# Mutating a minibinder against galactosyldiacylglycerol synthase

The target is a galactosyldiacylglycerol synthase from the Terrabacteria group, possibly just one domain of it. Its site spans helices, strands and loops, mixing exposed tyrosines with many acidic side chains.

Target sequence: MVQLFDAASGASLGSISEEQLQFMLDQLEEEAAGDQDYYVNRATLEYFAEQGADPALLELLRRALGEREEMDLRWSR

Starting binder, 89 residues: MSKEEVLKAMMEIFNLFKNGKISKEESVERIRELVEKIVDTYSMKDVKEILKDLNRKAMAEDPSAIEKVNFFFLQFLLTFKEVKKERAQ

Backbone model:
């Protein structure tokens, strides 16, 4: 399992599978992410839904975003 | 192109799109033209930083444009990734 964090606050957002992480990377990263933050906004989440993202991943990301328009994500294994 | 010149070019396309002077489809075409000029110079990290500067300026000028700002950011990154993949082949 992979732990997700809000990059700005450091707060744990919960855990996702390796497959869920790879889905995100496949959408908007060309190379392995290294140490970069992963930016998402509301259009990003809608795009993930259109691309067939796992509903559990979408629910986690939508809950984490809340009423904000954007956030940066980090992860650790 | 310098990062400042890239930002100005992005803002020009965005403002035309935001103000209804070009369609969503034409904005994608212009985004691609710009991406083709910079894809060999800048990383995705560089492009994200410039786009965040655009977001900040656009939201300061017109907060009601948030949906168009979010679309432009996403579409620019998707196009950047696509062009970079094409050139790696």
């Amino acid at each position: 399992m992979v732990q997700l964090f809000d990059a700005a606050s450091g707060a744990s957002l919960g855990s996702i599978s390796e497959e869920q992480l790879q889905f995100m990377l496949d959408q908007l990263e060309e190379e392995a992410a290294g140490d970069q933050d992963y930016y998402v906004n509301r259009a990003t989440l809608e795009y993930f839904a259109e691309q067939g993202a796992d509903p559990a991943l979408l629910e986690l990301l939508r809950r984490a975003l809340g009423e904000r328009e954007e956030m940066d994500l980090r992860w650790s294994r | 192109m310098s990062k400042e010149e890239v930002l100005k070019a992005m803002m020009e396309i965005f403002n035309l799109f935001k103000n209804g002077k070009i369609s969503k489809e034409e904005s994608v075409e212009r985004i691609r033209e710009l991406v083709e000029k910079i894809v060999d110079t800048y990383s995705m990290k560089d492009v994200k930083e410039i786009l965040k500067d655009l977001n900040r300026k656009a939201m300061a000028e017109d907060p009601s444009a948030i949906e168009k700002v979010n679309f432009f950011f996403l579409q620019f990154l998707l196009t950047f990734k696509e062009v970079k993949k094409e050139r790696a082949q």

All structures and effects here come from computer prediction, not measurement. Each mutant is made from the best design so far and compared with it.

## T41K + K57E + N70L

Q: Binder Thr41 and Lys57 have no steady contacts, while Asn70 hydrogen-bonds to target Asn41 and Glu69. Is this mutant predicted to be a weaker binder?

A: Yes, weaker. Leu70 keeps a backbone bond to target Asn41, but its nonpolar side chain cannot bond to Glu69, which may contribute. The other two positions still make no steady contact.

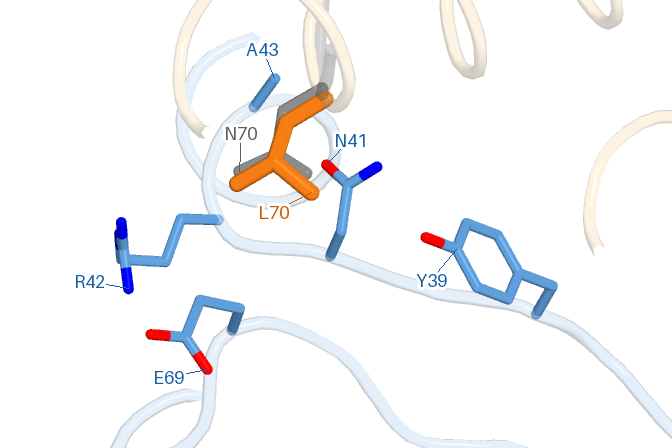
N70L near target Asn41, Arg42 and Glu69, with the old side chain gray, the new one orange and target residues blue. Here and below, any dashes link polar atoms that lie close in one sampled model; the text follows the consensus of the predictions, so the two can differ.

## A9S + S43T

Q: Neither Ala9 in the binder's first helix nor Ser43 in a loop steadily touches the target. Do these mutations strengthen the predicted hold?

A: Yes, they strengthen it, and both are carried forward. Thr43 only grazes target Glu30 and Ser9 stays off the interface, so the contacts don't explain the gain.

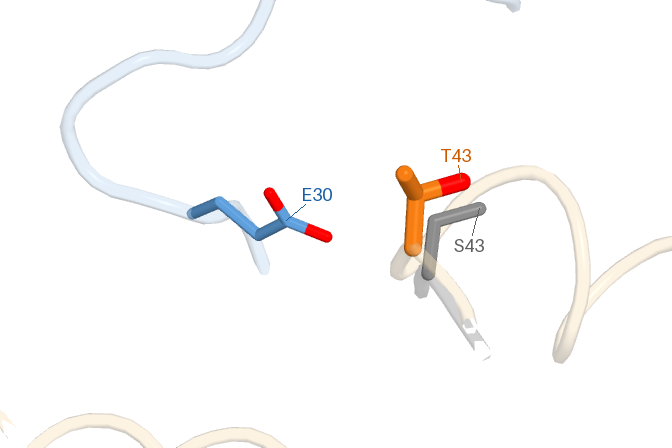
S43T beside target Glu30.

## K48N + I66K + L78Y

Q: Binder Lys48 pairs with target Glu29 and bonds to the Asp37 backbone, Ile66 rests on target Glu69, and Leu78 on target Leu28 and Tyr47. Would predicted binding differ?

A: Yes, it is far weaker. The binder shifts, its Asn70 loses its bonds, and Tyr78 keeps only target Tyr47. Asn48 reaches target Leu28 and Tyr39, and Lys66 pairs with Glu69, apparently without compensating.

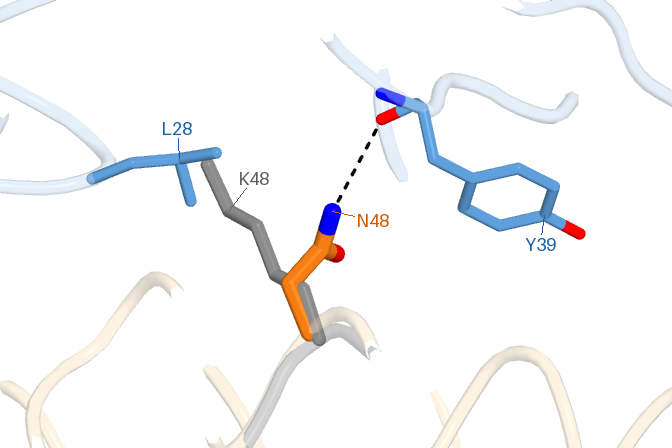
K48N near target Leu28 and Tyr39, with the old binder laid onto the new pose.

## L78R + K84R

Q: Binder Leu78 lies against target Leu28 and Tyr47, and Lys84 brushes target Glu30. Would you expect a stronger or weaker binder?

A: Much weaker, as modelled. Arg84 gains a salt bridge to target Glu30, but Arg78 loses Leu28. In this pose, the lost nonpolar packing may outweigh an exposed charge pair.

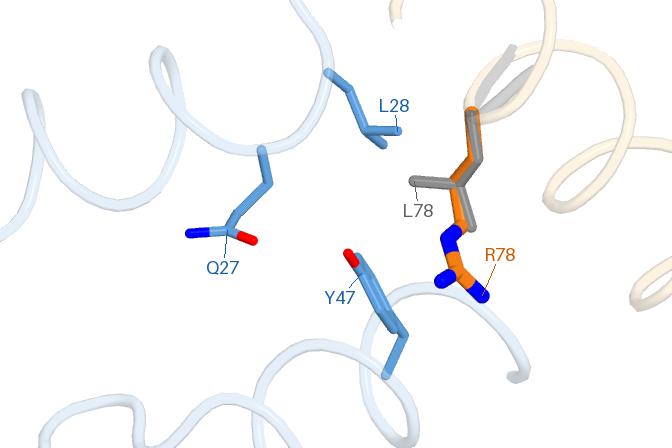
L78R near target Gln27, Leu28 and Tyr47.

## R56H + K84R

Q: Binder Arg56 has no steady partner, and Lys84 only skims target Glu30. Is predicted binding tighter or looser?

A: Far looser. His56 hydrogen-bonds to target Glu70, but Arg84 merely grazes Glu29, and binder Asn70 loses its bonds. Both mutants carrying K84R fare badly, making it a suspect, though it is never tested alone.

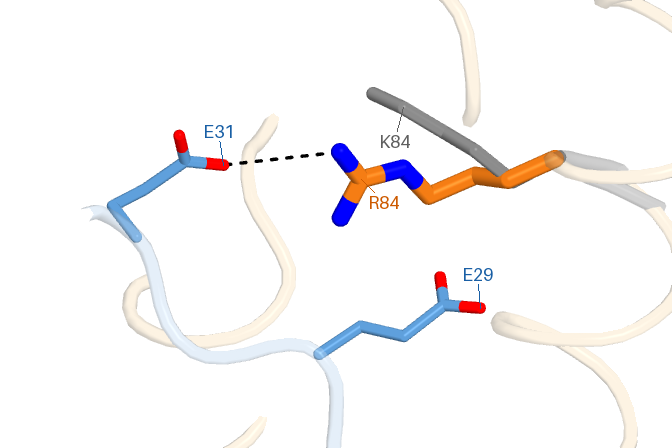
K84R near target Glu29 and Glu31, with the old binder laid onto the new pose.

## K48Q + R56H

Q: Binder Lys48 engages target Glu29 and the Asp37 backbone, while Arg56 has no lasting contact. Do these mutations compromise predicted recognition?

A: No, recognition improves, and both are kept. The binder shifts, with Gln48 lightly touching target Leu28, Tyr38, Tyr39 and Thr44, and His56 bonding to target Glu70. R56H also appears in the previous mutant, so its value may depend on its companion.

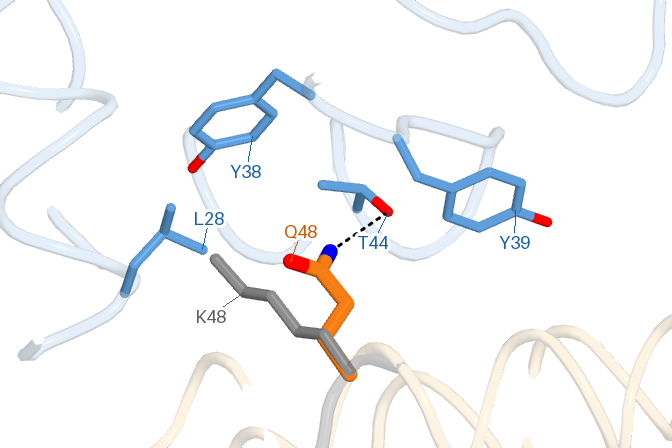
K48Q among target Leu28, Tyr38, Tyr39 and Thr44, with the old binder laid onto the new pose.

## M44E + L77F + K81V

Q: Binder Met44 covers target Gln27, Leu28 and Glu29, while Leu77 and Lys81 lean on target Tyr47. Do these mutations weaken predicted binding?

A: Yes, greatly, and the model cannot place the binder reliably. A glutamate beside target Glu29 could be repelled, though altered packing around Tyr47 may matter too.

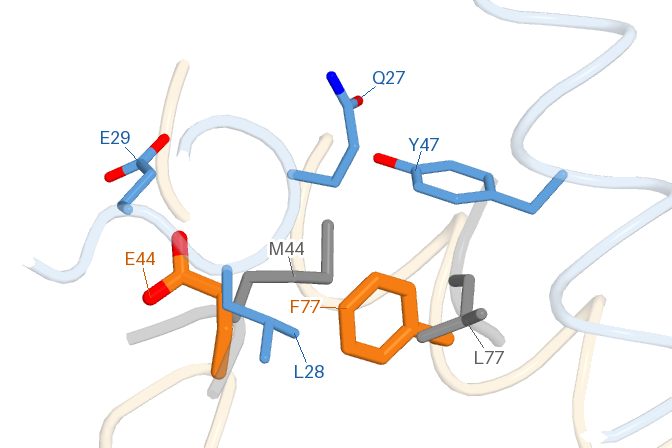
M44E and L77F with target Gln27, Leu28, Glu29 and Tyr47.

## K57I + F73N + L78R

Q: Binder Lys57 has no steady contact, Phe73 sits on target Tyr39, Asn41 and Ala43, and Leu78 now meets target Tyr47 and Glu50. Does the predicted hold strengthen?

A: Yes, and all three are carried forward. Asn73 hydrogen-bonds to target Asn41, Arg78 forms a salt bridge with Glu50, and Ile57 stays off the interface. L78R accompanied a loss earlier, but the shifted pose plausibly gives it an acidic partner.

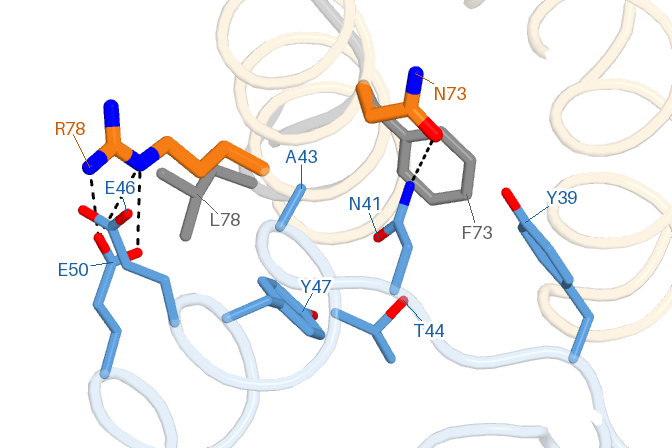
F73N and L78R near target Tyr39, Asn41, Tyr47 and Glu50.

## K45D + N70Y

Q: Binder Lys45 bonds to the backbone of target Leu28 and Asp37 and lies along Glu30, Gln36 and Tyr38. Binder Asn70 now just skims target Asn41 and its neighbors. Would predicted binding change?

A: Yes, it is much weaker. Asp45 loses those contacts and brings negative charge near target Glu30, a likely penalty. Tyr70 rests on target Arg42.

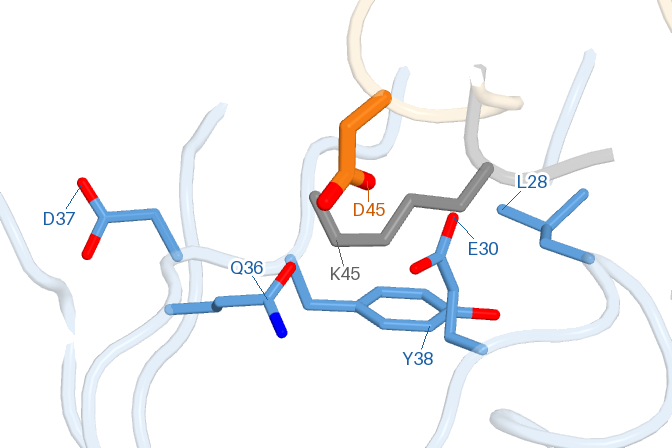
K45D near target Leu28, Glu30, Gln36, Asp37 and Tyr38.

## Y42H + Q48W + N55Y

Q: Binder Tyr42 grazes target Glu29, Gln48 bonds to target Thr44 and the Tyr39 backbone, and Asn55 bonds to Tyr39. Is the predicted result stronger or weaker?

A: Weaker. Trp48 packs widely, from target Leu28 to Phe48, but loses the Thr44 bond. Tyr55 trades its bond for contact with target Glu70, and His42 has no steady partner. Bulk may be a poor substitute for these polar contacts.

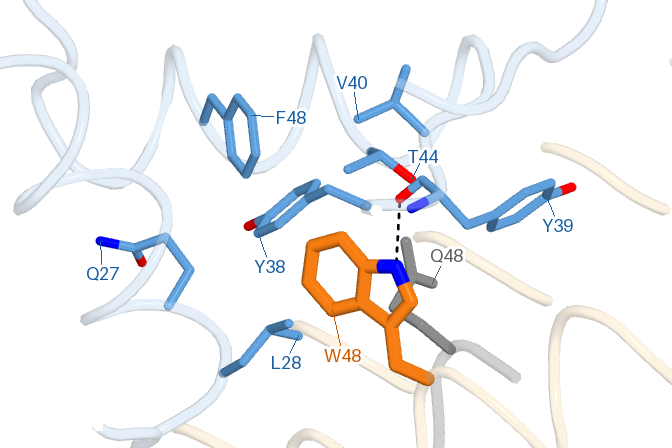
Q48W among target Leu28, Tyr38, Tyr39, Thr44 and Phe48.

## N55H + N73W

Q: Binder Asn55 and Asn73 hydrogen-bond to target Tyr39 and Asn41, respectively. Tighter or looser predicted binding?

A: Much looser. His55 makes only glancing contacts, and Trp73 lies across target Tyr39, Asn41 and Ala43. Both hydrogen bonds vanish, a plausible cause.

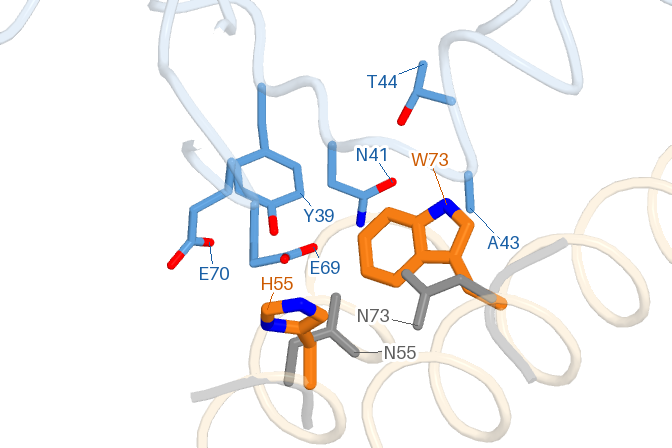
N73W and N55H near target Tyr39, Asn41, Ala43 and Glu70.

## K52I + R78P

Q: Binder Lys52 rests on target Tyr39 and pairs with Asp72, while Arg78 pairs with target Glu50. Is predicted recognition compromised?

A: Yes, severely, with no reliable binding arrangement found. Neither replacement can form a salt bridge, and proline probably disrupts the binder's fourth helix.

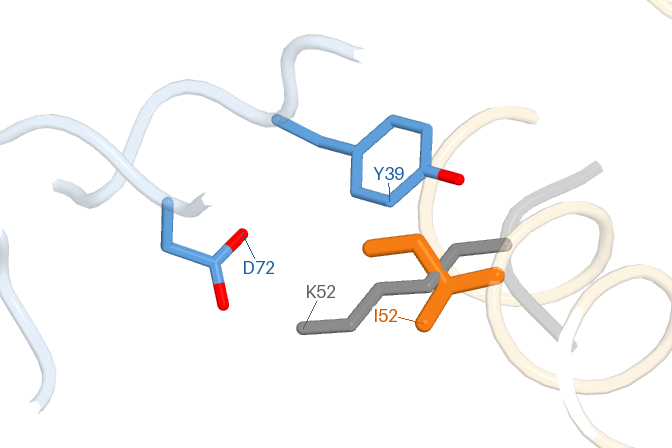
K52I with target Tyr39 and Asp72.

## K24E + E49K + N73F

Q: Binder Lys24 and Glu49 lack steady contacts, and Asn73 bonds to target Asn41. Does this make a weaker predicted binder?

A: Yes, weaker, although Lys49 gains a salt bridge to target Asp35. Glu24 stays off the interface. Phe73 regains its old packing but gives up the Asn41 bond, suggesting that this pose prefers asparagine.

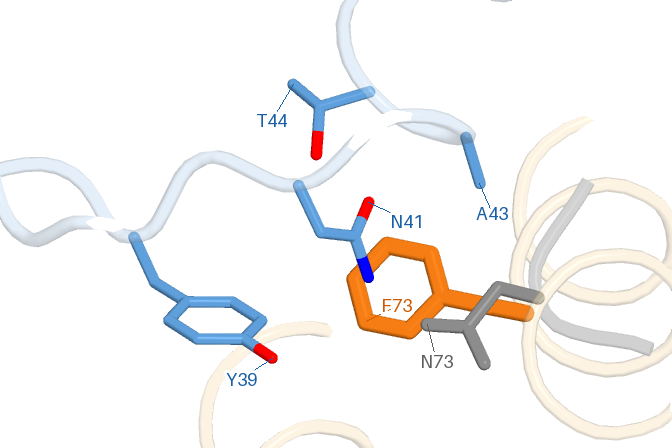
N73F near target Tyr39, Asn41 and Ala43.

## N55E + K81W

Q: Binder Asn55 bonds to target Tyr39, and Lys81 lies on target Tyr47. Is the hold predicted to strengthen?

A: No, it weakens sharply. Glu55 bonds to target Asn41 but sits near the like-charged Glu70, and Trp81 only brushes target Tyr47 and Gln51. Repulsion and poorer packing may both contribute.

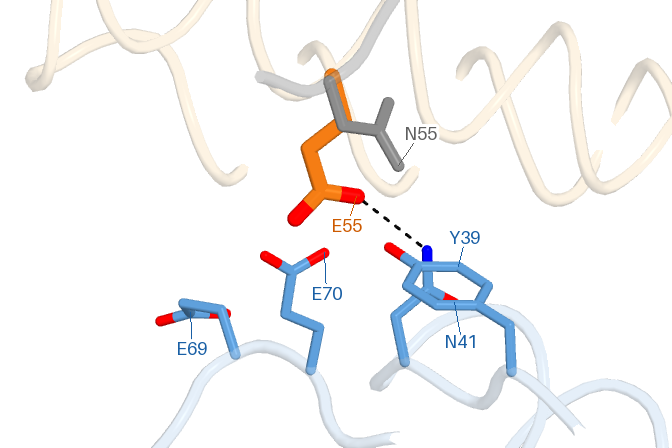
N55E near target Tyr39, Asn41, Glu69 and Glu70.

## L77A + R78Y

Q: Binder Leu77 sits against target Tyr47, and Arg78 pairs with target Glu50. Would the mutant be expected to bind any differently?

A: Yes, far more weakly. Both replacements touch target Tyr47, but alanine offers less surface, and tyrosine meets Glu50 without a complementary charge. Either could account for the drop.

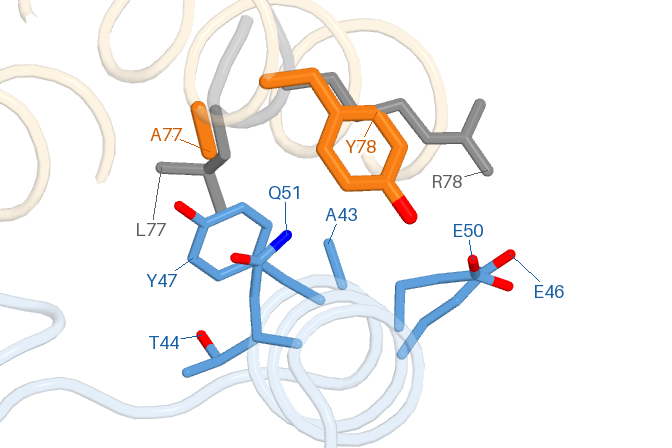
R78Y and L77A near target Glu46, Tyr47 and Glu50.

## K45N + N55L

Q: Binder Lys45 spans target Leu28, Glu30 and Gln36 through Tyr38, while Asn55 bonds to target Tyr39. Stronger or weaker, in the model?

A: Neither; it is comparable, and the best design so far stands. Asn45 keeps the backbone bond to target Leu28, and Leu55 settles on target Asn41. New packing by binder Gln48 and His56 may offset the lost side-chain bonds.

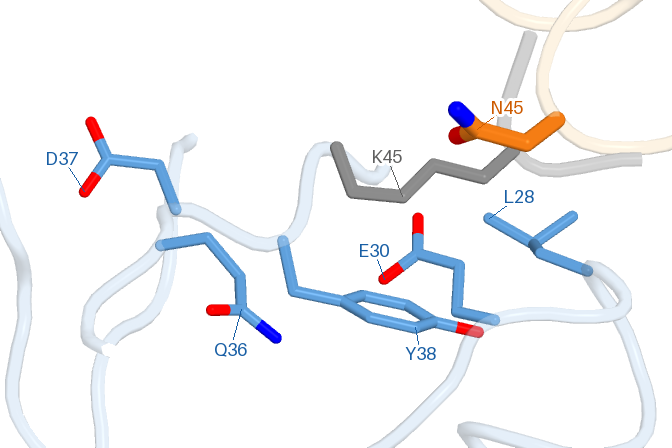
K45N near target Leu28, Glu30, Gln36 and Tyr38.

## Y42W + L74S

Q: Binder Tyr42 lightly meets target Glu29, and Leu74 nestles against target Glu46 and Tyr47. Is binding predicted to be tighter or looser?

A: Far looser, with no dependable placement of the binder. Small, polar serine probably strips nonpolar cover from target Tyr47, though the tryptophan may share responsibility.

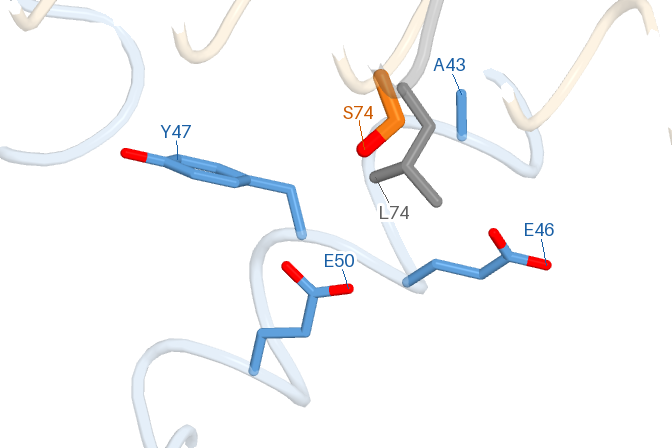
L74S with target Ala43, Glu46, Tyr47 and Glu50.

## K45M + N70Q

Q: Binder Lys45 bonds to the backbone of target Leu28 and Asp37, and Asn70 skims target Asn41, Arg42, Ala43 and Glu69. Does predicted recognition suffer?

A: Yes, it is compromised. Met45 packs much like lysine but loses the Asp37 bond, while Gln70 stays marginal. The neutral Asn45 also lacked that bond without an overall loss, so the contacts leave this result unexplained.

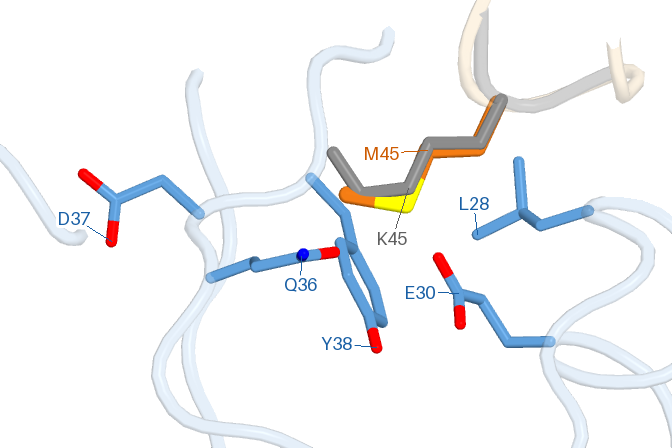
K45M near target Leu28, Glu30, Gln36, Asp37 and Tyr38.

## I66Y + N73Y

Q: Binder Ile66 rests on target Glu69, and Asn73 bonds to target Asn41. Is the mutant expected to bind more weakly?

A: Yes, much more weakly. Tyr66 gains a hydrogen bond to target Arg42, but Tyr73 loses the one to Asn41, and binder Lys45 loses its backbone bond to target Leu28. Every aromatic replacement for Asn73 accompanies a loss, suggesting a poor fit.

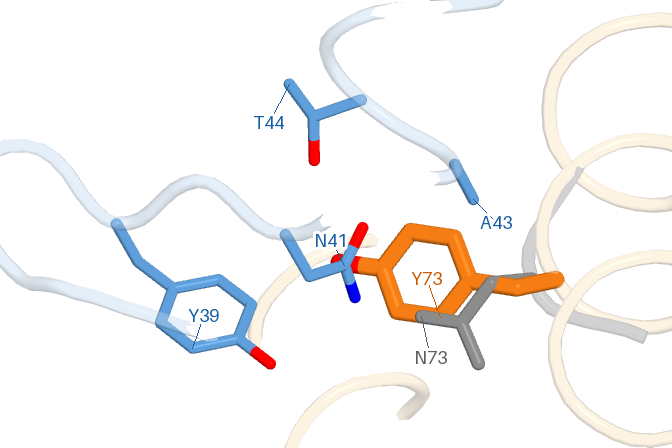
N73Y near target Tyr39, Asn41 and Ala43.

## What this target wants from a binder

The best design overall carries A9S + S43T + K48Q + R56H + K57I + F73N + L78R. It is predicted to bind far better than the starting design, with a confidently modelled interface.

Final binder: MSKEEVLKSMMEIFNLFKNGKISKEESVERIRELVEKIVDTYTMKDVQEILKDLNHIAMAEDPSAIEKVNFFNLQFLRTFKEVKKERAQ

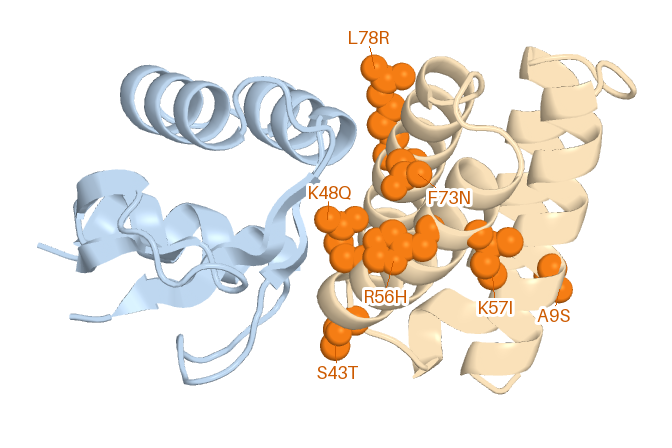
The final complex, with the target pale blue, the binder pale orange and side chains that differ from the start shown as orange spheres.

Because the mutations came in groups, the advice for each position is an inference. The predictions favor nonpolar packing around target Tyr47, supplied by binder Met44, Leu74, Leu77 and the long chain of Lys81. Met44 also covers target Leu28, beside the backbone bond made by binder Lys45.

Elsewhere they favor modestly sized hydrogen-bonding side chains: binder Gln48 for target Tyr39 and Thr44, Asn73 for target Asn41, and His56 for target Glu70. Positive charges suit particular acids, with binder Lys52, Arg78 and Lys84 facing target Asp72, Glu50 and Glu29, respectively. Binder Lys45 and Asn55 have some latitude, since asparagine and leucine there are tolerated together.

The predictions disfavor acids at binder positions 44, 45 and 55, aromatics at 48, 55, 73 and 78, smaller side chains at 74 and 77, and proline in the fourth helix. An added salt bridge or broader packing does not by itself ensure stronger predicted binding.